# Tuning a nanobody against Gemmiger ribonuclease HII

The target is ribonuclease HII from Gemmiger, possibly just one domain of it. The nanobody's site combines an N-terminal strand with a helix and tail at the C-terminus.

Target sequence: MMLKLRILDMKRFLQVLDTCSTRVQIVEPDGTHSCPIYAAVQENLCQRFEAAGYYLPLTLRVPDPSDYRKIVNYYVGDC

Starting nanobody: ELQLVESGGGLVQAGGSLTVSCAASGFTLSNHYVGWSRQAPGKERELVAAIESDGGTEYADTVKGRFTISRDNAKNTLYLQMNSLKPEDTAMYYCAAVVLELDDDAFLLKPYWGQGTQVTVSG

A model of the two together, with the target as the first chain:
Amino acid sequence: MMLKLRILDMKRFLQVLDTCSTRVQIVEPDGTHSCPIYAAVQENLCQRFEAAGYYLPLTLRVPDPSDYRKIVNYYVGDC
Amino acid sequence: ELQLVESGGGLVQAGGSLTVSCAASGFTLSNHYVGWSRQAPGKERELVAAIESDGGTEYADTVKGRFTISRDNAKNTLYLQMNSLKPEDTAMYYCAAVVLELDDDAFLLKPYWGQGTQVTVSG
Repeated sequence: MMLKLRILDMKRFLQVLDTCSTRVQIVEPDGTHSCPIYAAVQENLCQRFEAAGYYLPLTLRVPDPSDYRKIVNYYVGDC
Repeated sequence: ELQLVESGGGLVQAGGSLTVSCAASGFTLSNHYVGWSRQAPGKERELVAAIESDGGTEYADTVKGRFTISRDNAKNTLYLQMNSLKPEDTAMYYCAAVVLELDDDAFLLKPYWGQGTQVTVSG
């Protein structure tokens, strides 16, 4: 499943991703995928979040239903 | 227009019970992922309870066995029954819904929140 969402609290979002399986991927507009379990990917997300003014639209590939539920549950609190 | 309006908050003594309600307008609650989150002063907002369109429920570990989420589809209203309340349950309680919209080959997650209802547990 492909999900489009906006990130308003990067610290909380990364905590959610740490509870997910390794199958969750970040999908870039050029079609490349990155895996958020790697510290370098997380650091890049933080830099992008700050550069965008603390608002980051993302596209995620989420193949497992249990990961989908975790992401939606935490996103409900992200205002 | 889509609206979520919470009510039923108030002051309650530790060990007491309280029910908060969320009336929805402009959409049907039973078709969406809906839930309650809370935020205490100086703390991050946390998920409390959620109910999926198929009726599946999920609870934060800190409230399991004490809180019950339910919905009344005829009234288009979401409820949170809170029992055995503790001072640490003191927070602003927000109703939330996530609407999924198909956008090309992906689902756009559109969250909606109410303005919240205050729950204060003394003692």

Numbering is sequential along each chain and follows no antibody scheme. All structures and outcomes here are computed predictions, untested by experiment.

Initially, the binder's CDR3 loop pairs backbone to backbone with target Met2 and Lys4, while binder Tyr33 rests on the helix. Each candidate is built from, and compared with, the best design so far, called the incumbent.

## p.Glu52Asp

How would binding shift if the binder took on p.Glu52Asp? It would probably not shift. In CDR2, Glu52 only grazes target Arg69, and the shorter aspartate does likewise. Neither acid makes much of the nearby positive charge, and the incumbent stays.

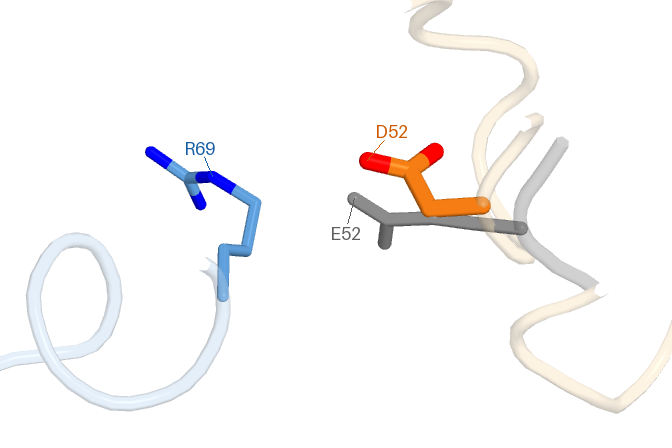
Replacement p.Glu52Asp beside target Arg69, with the old side chain gray, the new one orange and the target blue. Only one of the repeated predictions is pictured each time, with dashes for its possible hydrogen bonds; the text follows the consensus of the predictions, so the two can differ.

## p.Tyr33Asn and p.Glu58Tyr

What would you expect p.Tyr33Asn with p.Glu58Tyr to do to binding, if anything? Probably nothing. In CDR1, Tyr33 lies against target Val72, Asn73 and Val76, whereas Asn33 reaches only Val72. Both replaced residues lose hydrogen bonds to Asn73, but binder Glu52 gains one, perhaps compensating. Neither replacement is kept.

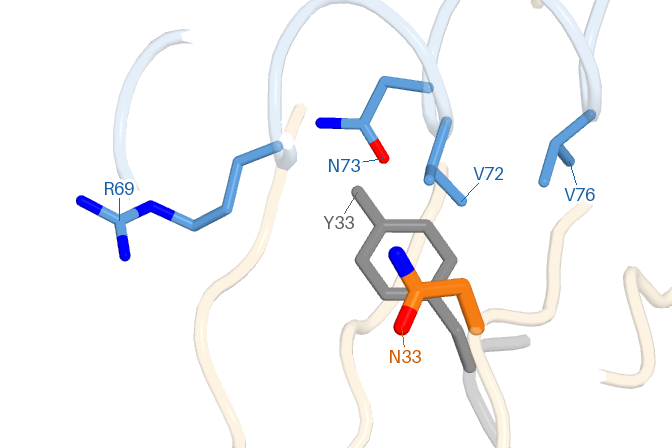
Replacement p.Tyr33Asn with target Arg69, Val72, Asn73 and Val76.

## p.Glu52Phe

Would p.Glu52Phe hurt how this binder sticks? No, it is predicted to help. Where glutamate skimmed target Arg69, phenylalanine settles against Arg69, Val72 and Asn73, and binder Asp54 gains a salt bridge to Arg69. The ring plausibly covers the helix better while its neighbor pairs with the charge. Phe52 is carried forward.

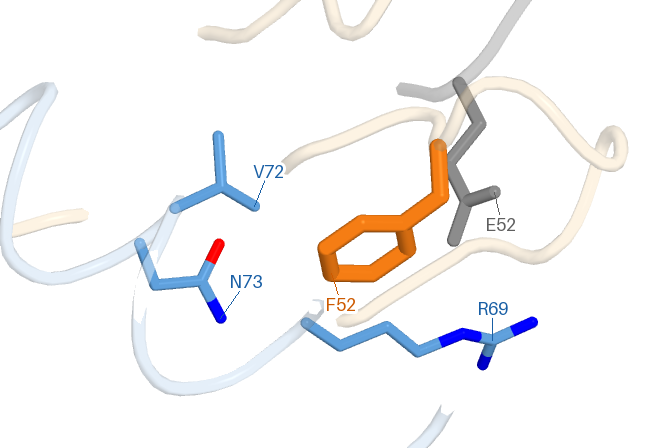
Replacement p.Glu52Phe with target Arg69, Val72 and Asn73.

## p.Leu109Met

True or false: would p.Leu109Met favor binding over the incumbent? True, by prediction. In CDR3, Leu109 touches target Leu3 and Tyr75. Methionine adds Leu5 and Val72 and preserves the backbone hydrogen bond with Lys4. Its longer, unbranched chain seems to reach further between strand and helix. Met109 is kept.

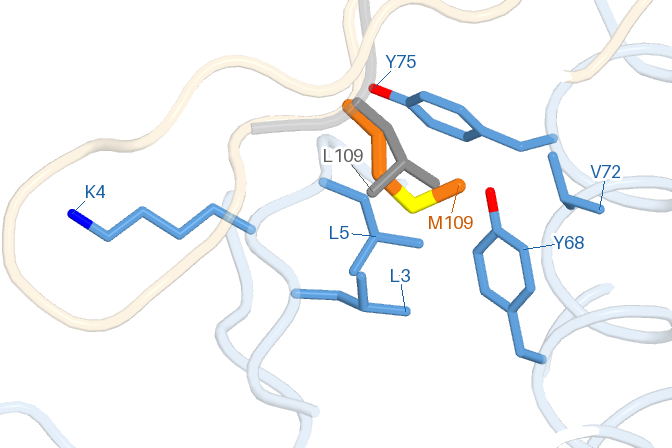
Replacement p.Leu109Met with target Leu3, Leu5, Val72 and Tyr75.

## p.Tyr33His

How would binding respond to p.Tyr33His? It would likely weaken. Histidine retains tyrosine's hydrogen bond to target Asn73 and its contact with Val72, but loses Val76, as does binder Trp113. The smaller ring may cover too little here, although Asn33 was tolerated alongside Tyr58 in an earlier background. Tyr33 stays.

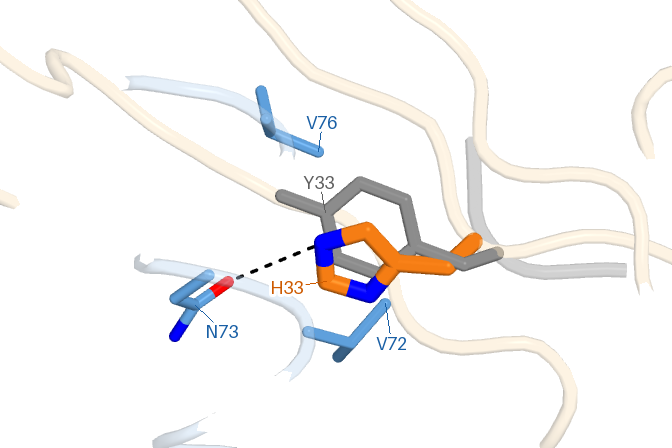
Replacement p.Tyr33His with target Val72, Asn73 and Val76.

## p.Ala50Gln and p.Met109Tyr

What, if anything, would p.Ala50Gln with p.Met109Tyr do to binding? Probably weaken it greatly. Binder Ala50 scarcely meets target Asn73, while Met109 nestles among hydrophobic side chains. The candidate cannot be placed reliably on the target. Either larger residue might crowd the interface, but their effects cannot be separated, and both are dropped.

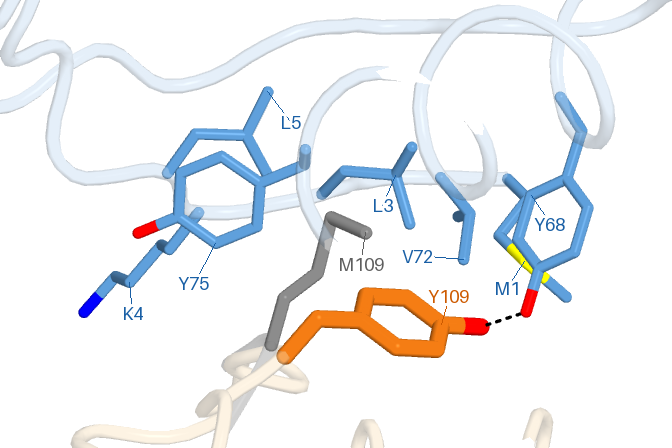
Replacement p.Met109Tyr with target Leu3, Leu5, Tyr68, Val72 and Tyr75.

## p.Phe107Trp

Would p.Phe107Trp hurt the binder's grip? No, it likely has no real effect. Both residues hydrogen-bond to target Met2 and Lys4 through the backbone, which needs no particular ring. Tryptophan also leans on Met1, without evident benefit, so the incumbent stands.

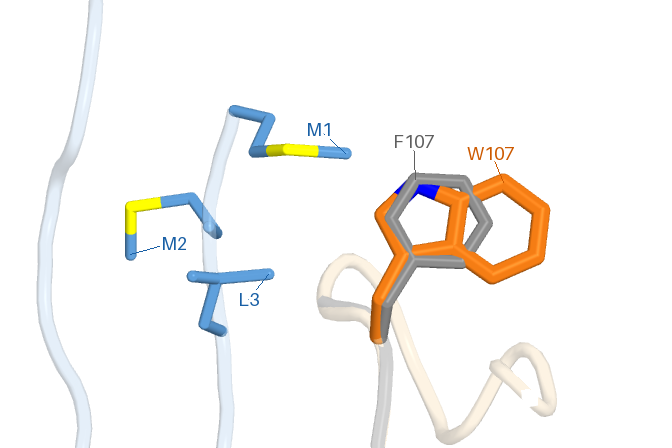
Replacement p.Phe107Trp with target Met1, Met2 and Leu3.

## p.Ala96Ser and p.Phe107Trp

Is it true or false that p.Ala96Ser with p.Phe107Trp would favor binding? True, as computed, and both are kept. Ser96, like alanine, only brushes target Val76, and Trp107 maintains the strand pairing.

Elsewhere, binder Glu44 now touches target Cys79, and binder Arg45 forms a backbone hydrogen bond with it, despite approaching the like-charged target Arg12. Binder Tyr33, Leu47 and Glu58 lose contacts with target Asn73. Since Trp107 alone was neutral, Ser96 appears to matter, alone or with it, though its own contacts do not show why.

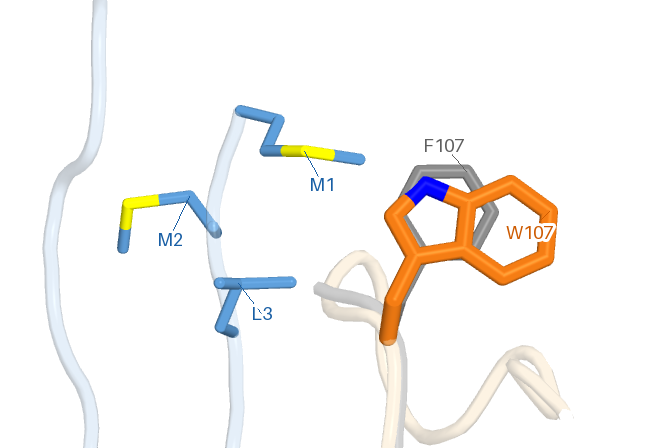
Replacement p.Phe107Trp in the paired candidate, with target Met1, Met2 and Leu3.

## p.Phe52Ala and p.Met109Lys

How would binding shift with p.Phe52Ala and p.Met109Lys? It would likely weaken sharply. In the incumbent, Phe52 rests on target Arg69, and Met109 contacts Leu3, Leu5, Tyr68, Ile71, Val72 and Tyr75. No trustworthy arrangement emerges for the candidate. Removing the ring or burying a charge could each be costly, and neither replacement is kept.

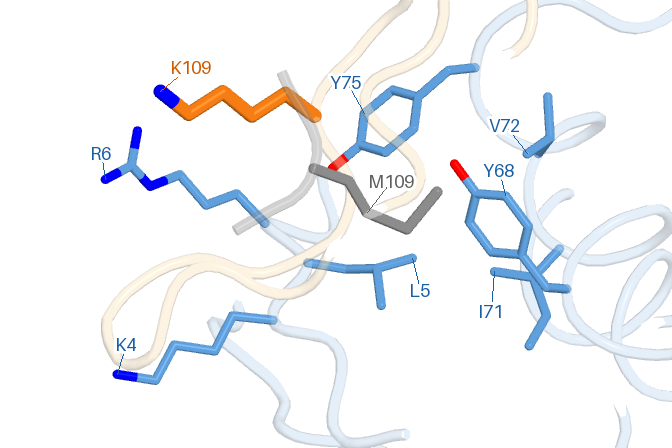
Replacement p.Met109Lys, laid onto the incumbent's pose, with target Leu5, Tyr68, Ile71, Val72 and Tyr75.

## p.Met109Leu

What would you expect p.Met109Leu to do to binding strength? Probably reduce it greatly. Leucine holds target Leu3, Tyr75 and the Lys4 backbone, but gives up Leu5, Tyr68, Ile71 and Val72. The framework contacts with target Cys79 also vanish. Shape appears to matter as well as hydrophobicity, and Met109 stays.

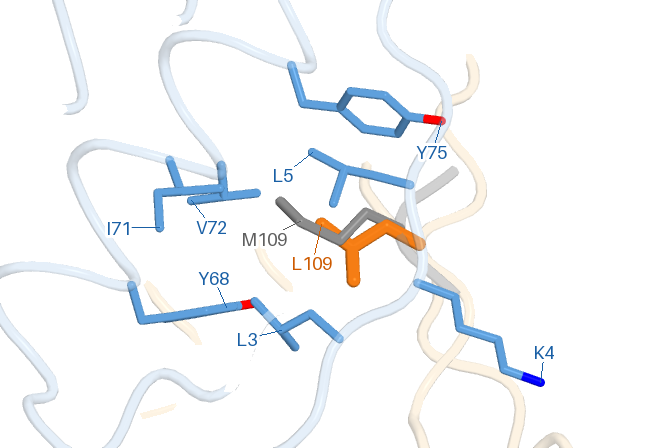
Replacement p.Met109Leu with target Leu3, Leu5, Tyr68, Ile71, Val72 and Tyr75.

## p.Leu108Gln

Would p.Leu108Gln hurt binding? Yes, it is predicted to hurt badly. Glutamine lies against target Lys4 as leucine does, and even adds a hydrogen bond to its backbone, but the framework lets go of target Cys79. The new bond may not repay the cost of stripping water from an amide. Leu108 stays.

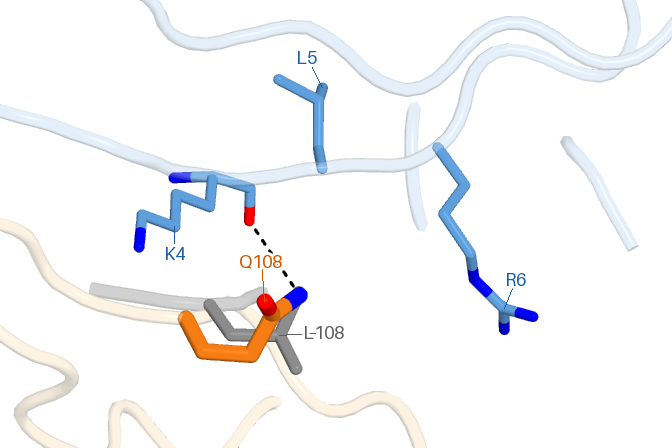
Replacement p.Leu108Gln with target Lys4, Leu5 and Arg6.

## p.Trp107Leu

True or false: would p.Trp107Leu improve on the incumbent? False; it is expected to disfavor binding. The backbone bonds to target Met2 and Lys4 survive, so local contacts do not explain the decline. The distant contacts with target Cys79 are lost, suggesting an effect on how the whole binder sits. Trp107 remains.

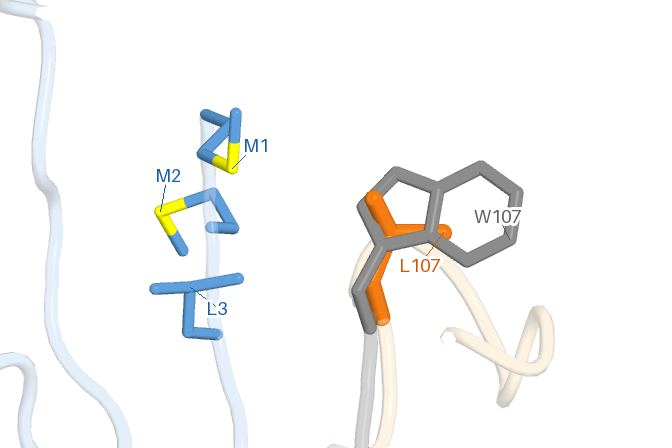
Replacement p.Trp107Leu with target Met1, Met2 and Leu3.

## p.Ala106Met

How would binding change under p.Ala106Met? It would likely become much weaker. Methionine touches target Met2 and Lys4 just as alanine does, so the added bulk finds no new partner, and the contacts with target Cys79 disappear again. A small residue may sit more easily against this strand. Ala106 stays.

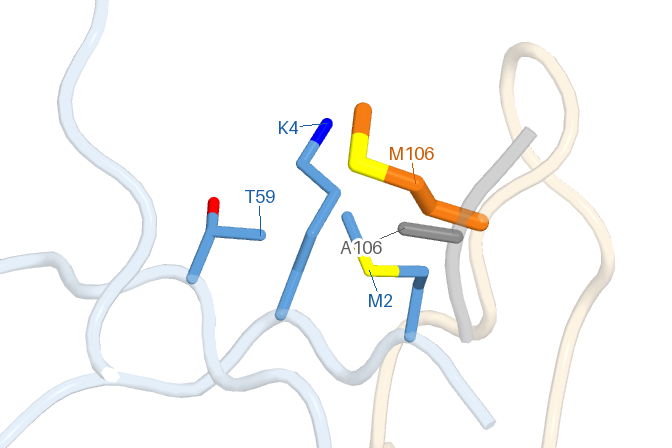
Replacement p.Ala106Met with target Met2, Lys4 and Thr59.

## p.Leu108Asp

What might p.Leu108Asp do to binding, if anything? Probably weaken it. Aspartate keeps leucine's contact with target Lys4 and adds a salt bridge to Arg6, while the Cys79 contacts are lost. Charge pairing may explain why it fares less badly than glutamine, but leucine seems better suited to the lysine's hydrocarbon stem and is retained.

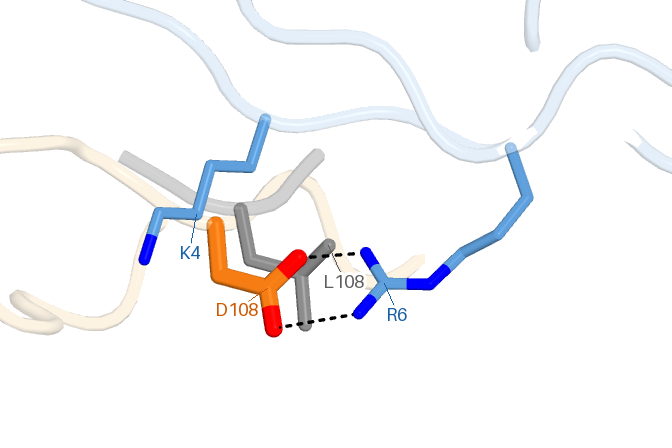
Replacement p.Leu108Asp with target Lys4 and Arg6.

## p.Leu100Gln

Would p.Leu100Gln hurt how the binder sticks? Yes, a large loss is predicted. In CDR3, Leu100 presses against target Tyr68. Glutamine trades that packing for a hydrogen bond, and the framework again releases target Cys79. The aromatic ring seems to prefer a nonpolar neighbor, and Leu100 stays.

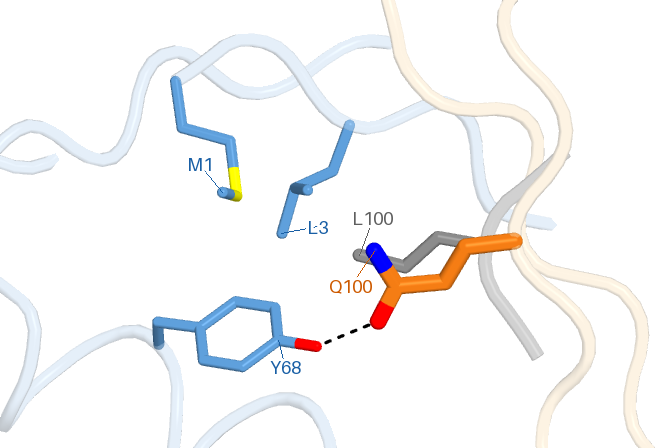
Replacement p.Leu100Gln with target Met1, Leu3 and Tyr68.

## p.Phe52Glu and p.Met109Leu

Is it true or false that p.Phe52Glu with p.Met109Leu would favor binding? False; predicted binding falls steeply. The pair replaces the ring on target Arg69 and the methionine between strand and helix, and the resulting placement is too uncertain to interpret. Leu109 alone was already very costly, so Glu52's share is unknown. The incumbent stands.

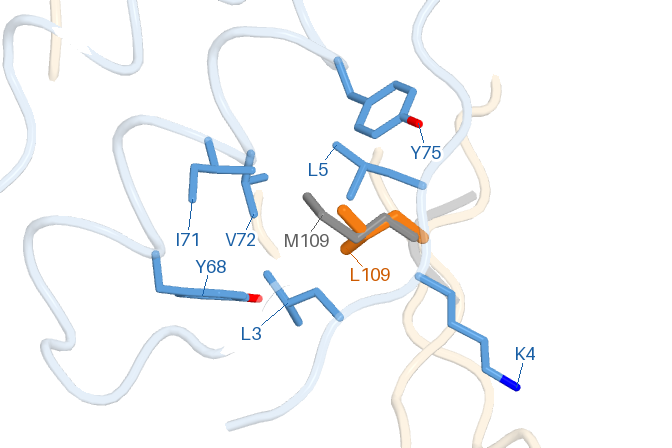
Replacement p.Met109Leu in the paired candidate, with target Leu3, Leu5, Tyr68, Ile71, Val72 and Tyr75.

## What this target wants from a binder

The best design carries p.Glu52Phe, p.Ala96Ser, p.Phe107Trp and p.Leu109Met, and is predicted to bind far better than the start.

Final nanobody: ELQLVESGGGLVQAGGSLTVSCAASGFTLSNHYVGWSRQAPGKERELVAAIFSDGGTEYADTVKGRFTISRDNAKNTLYLQMNSLKPEDTAMYYCSAVVLELDDDAWLMKPYWGQGTQVTVSG

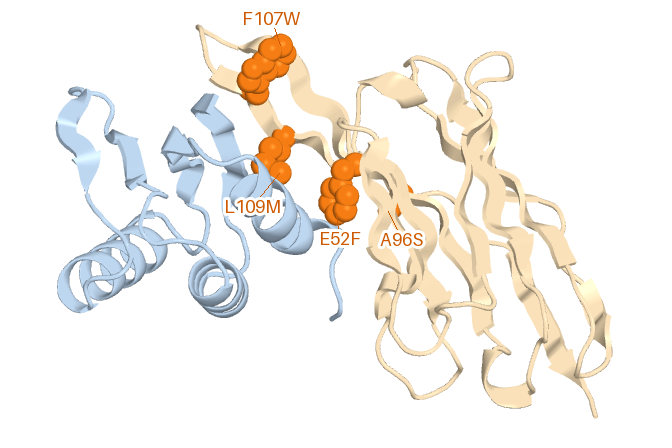
The final complex, with the target pale blue, the binder pale orange and side chains that differ from the start as orange spheres.

The predictions favor a CDR3 that pairs its backbone with target Met2 and Lys4 and places a flexible, hydrophobic Met109 between strand and helix. Around it, they prefer a small Ala106, nonpolar Leu100 and Leu108, and Trp107 together with Ser96. Along the helix, they favor aromatic residues, with Tyr33 on target Val72 and Val76, and Phe52 on target Arg69 beside the Asp54 salt bridge.

They disfavor leucine at binder positions 107 and 109, histidine at 33, bulk at 106, and polar residues at 100 or 108, even when these add a hydrogen bond or salt bridge. Framework contact with target Cys79 accompanies the best design and disappears in many weaker candidates, so it looks worth preserving, although no candidate isolates its contribution.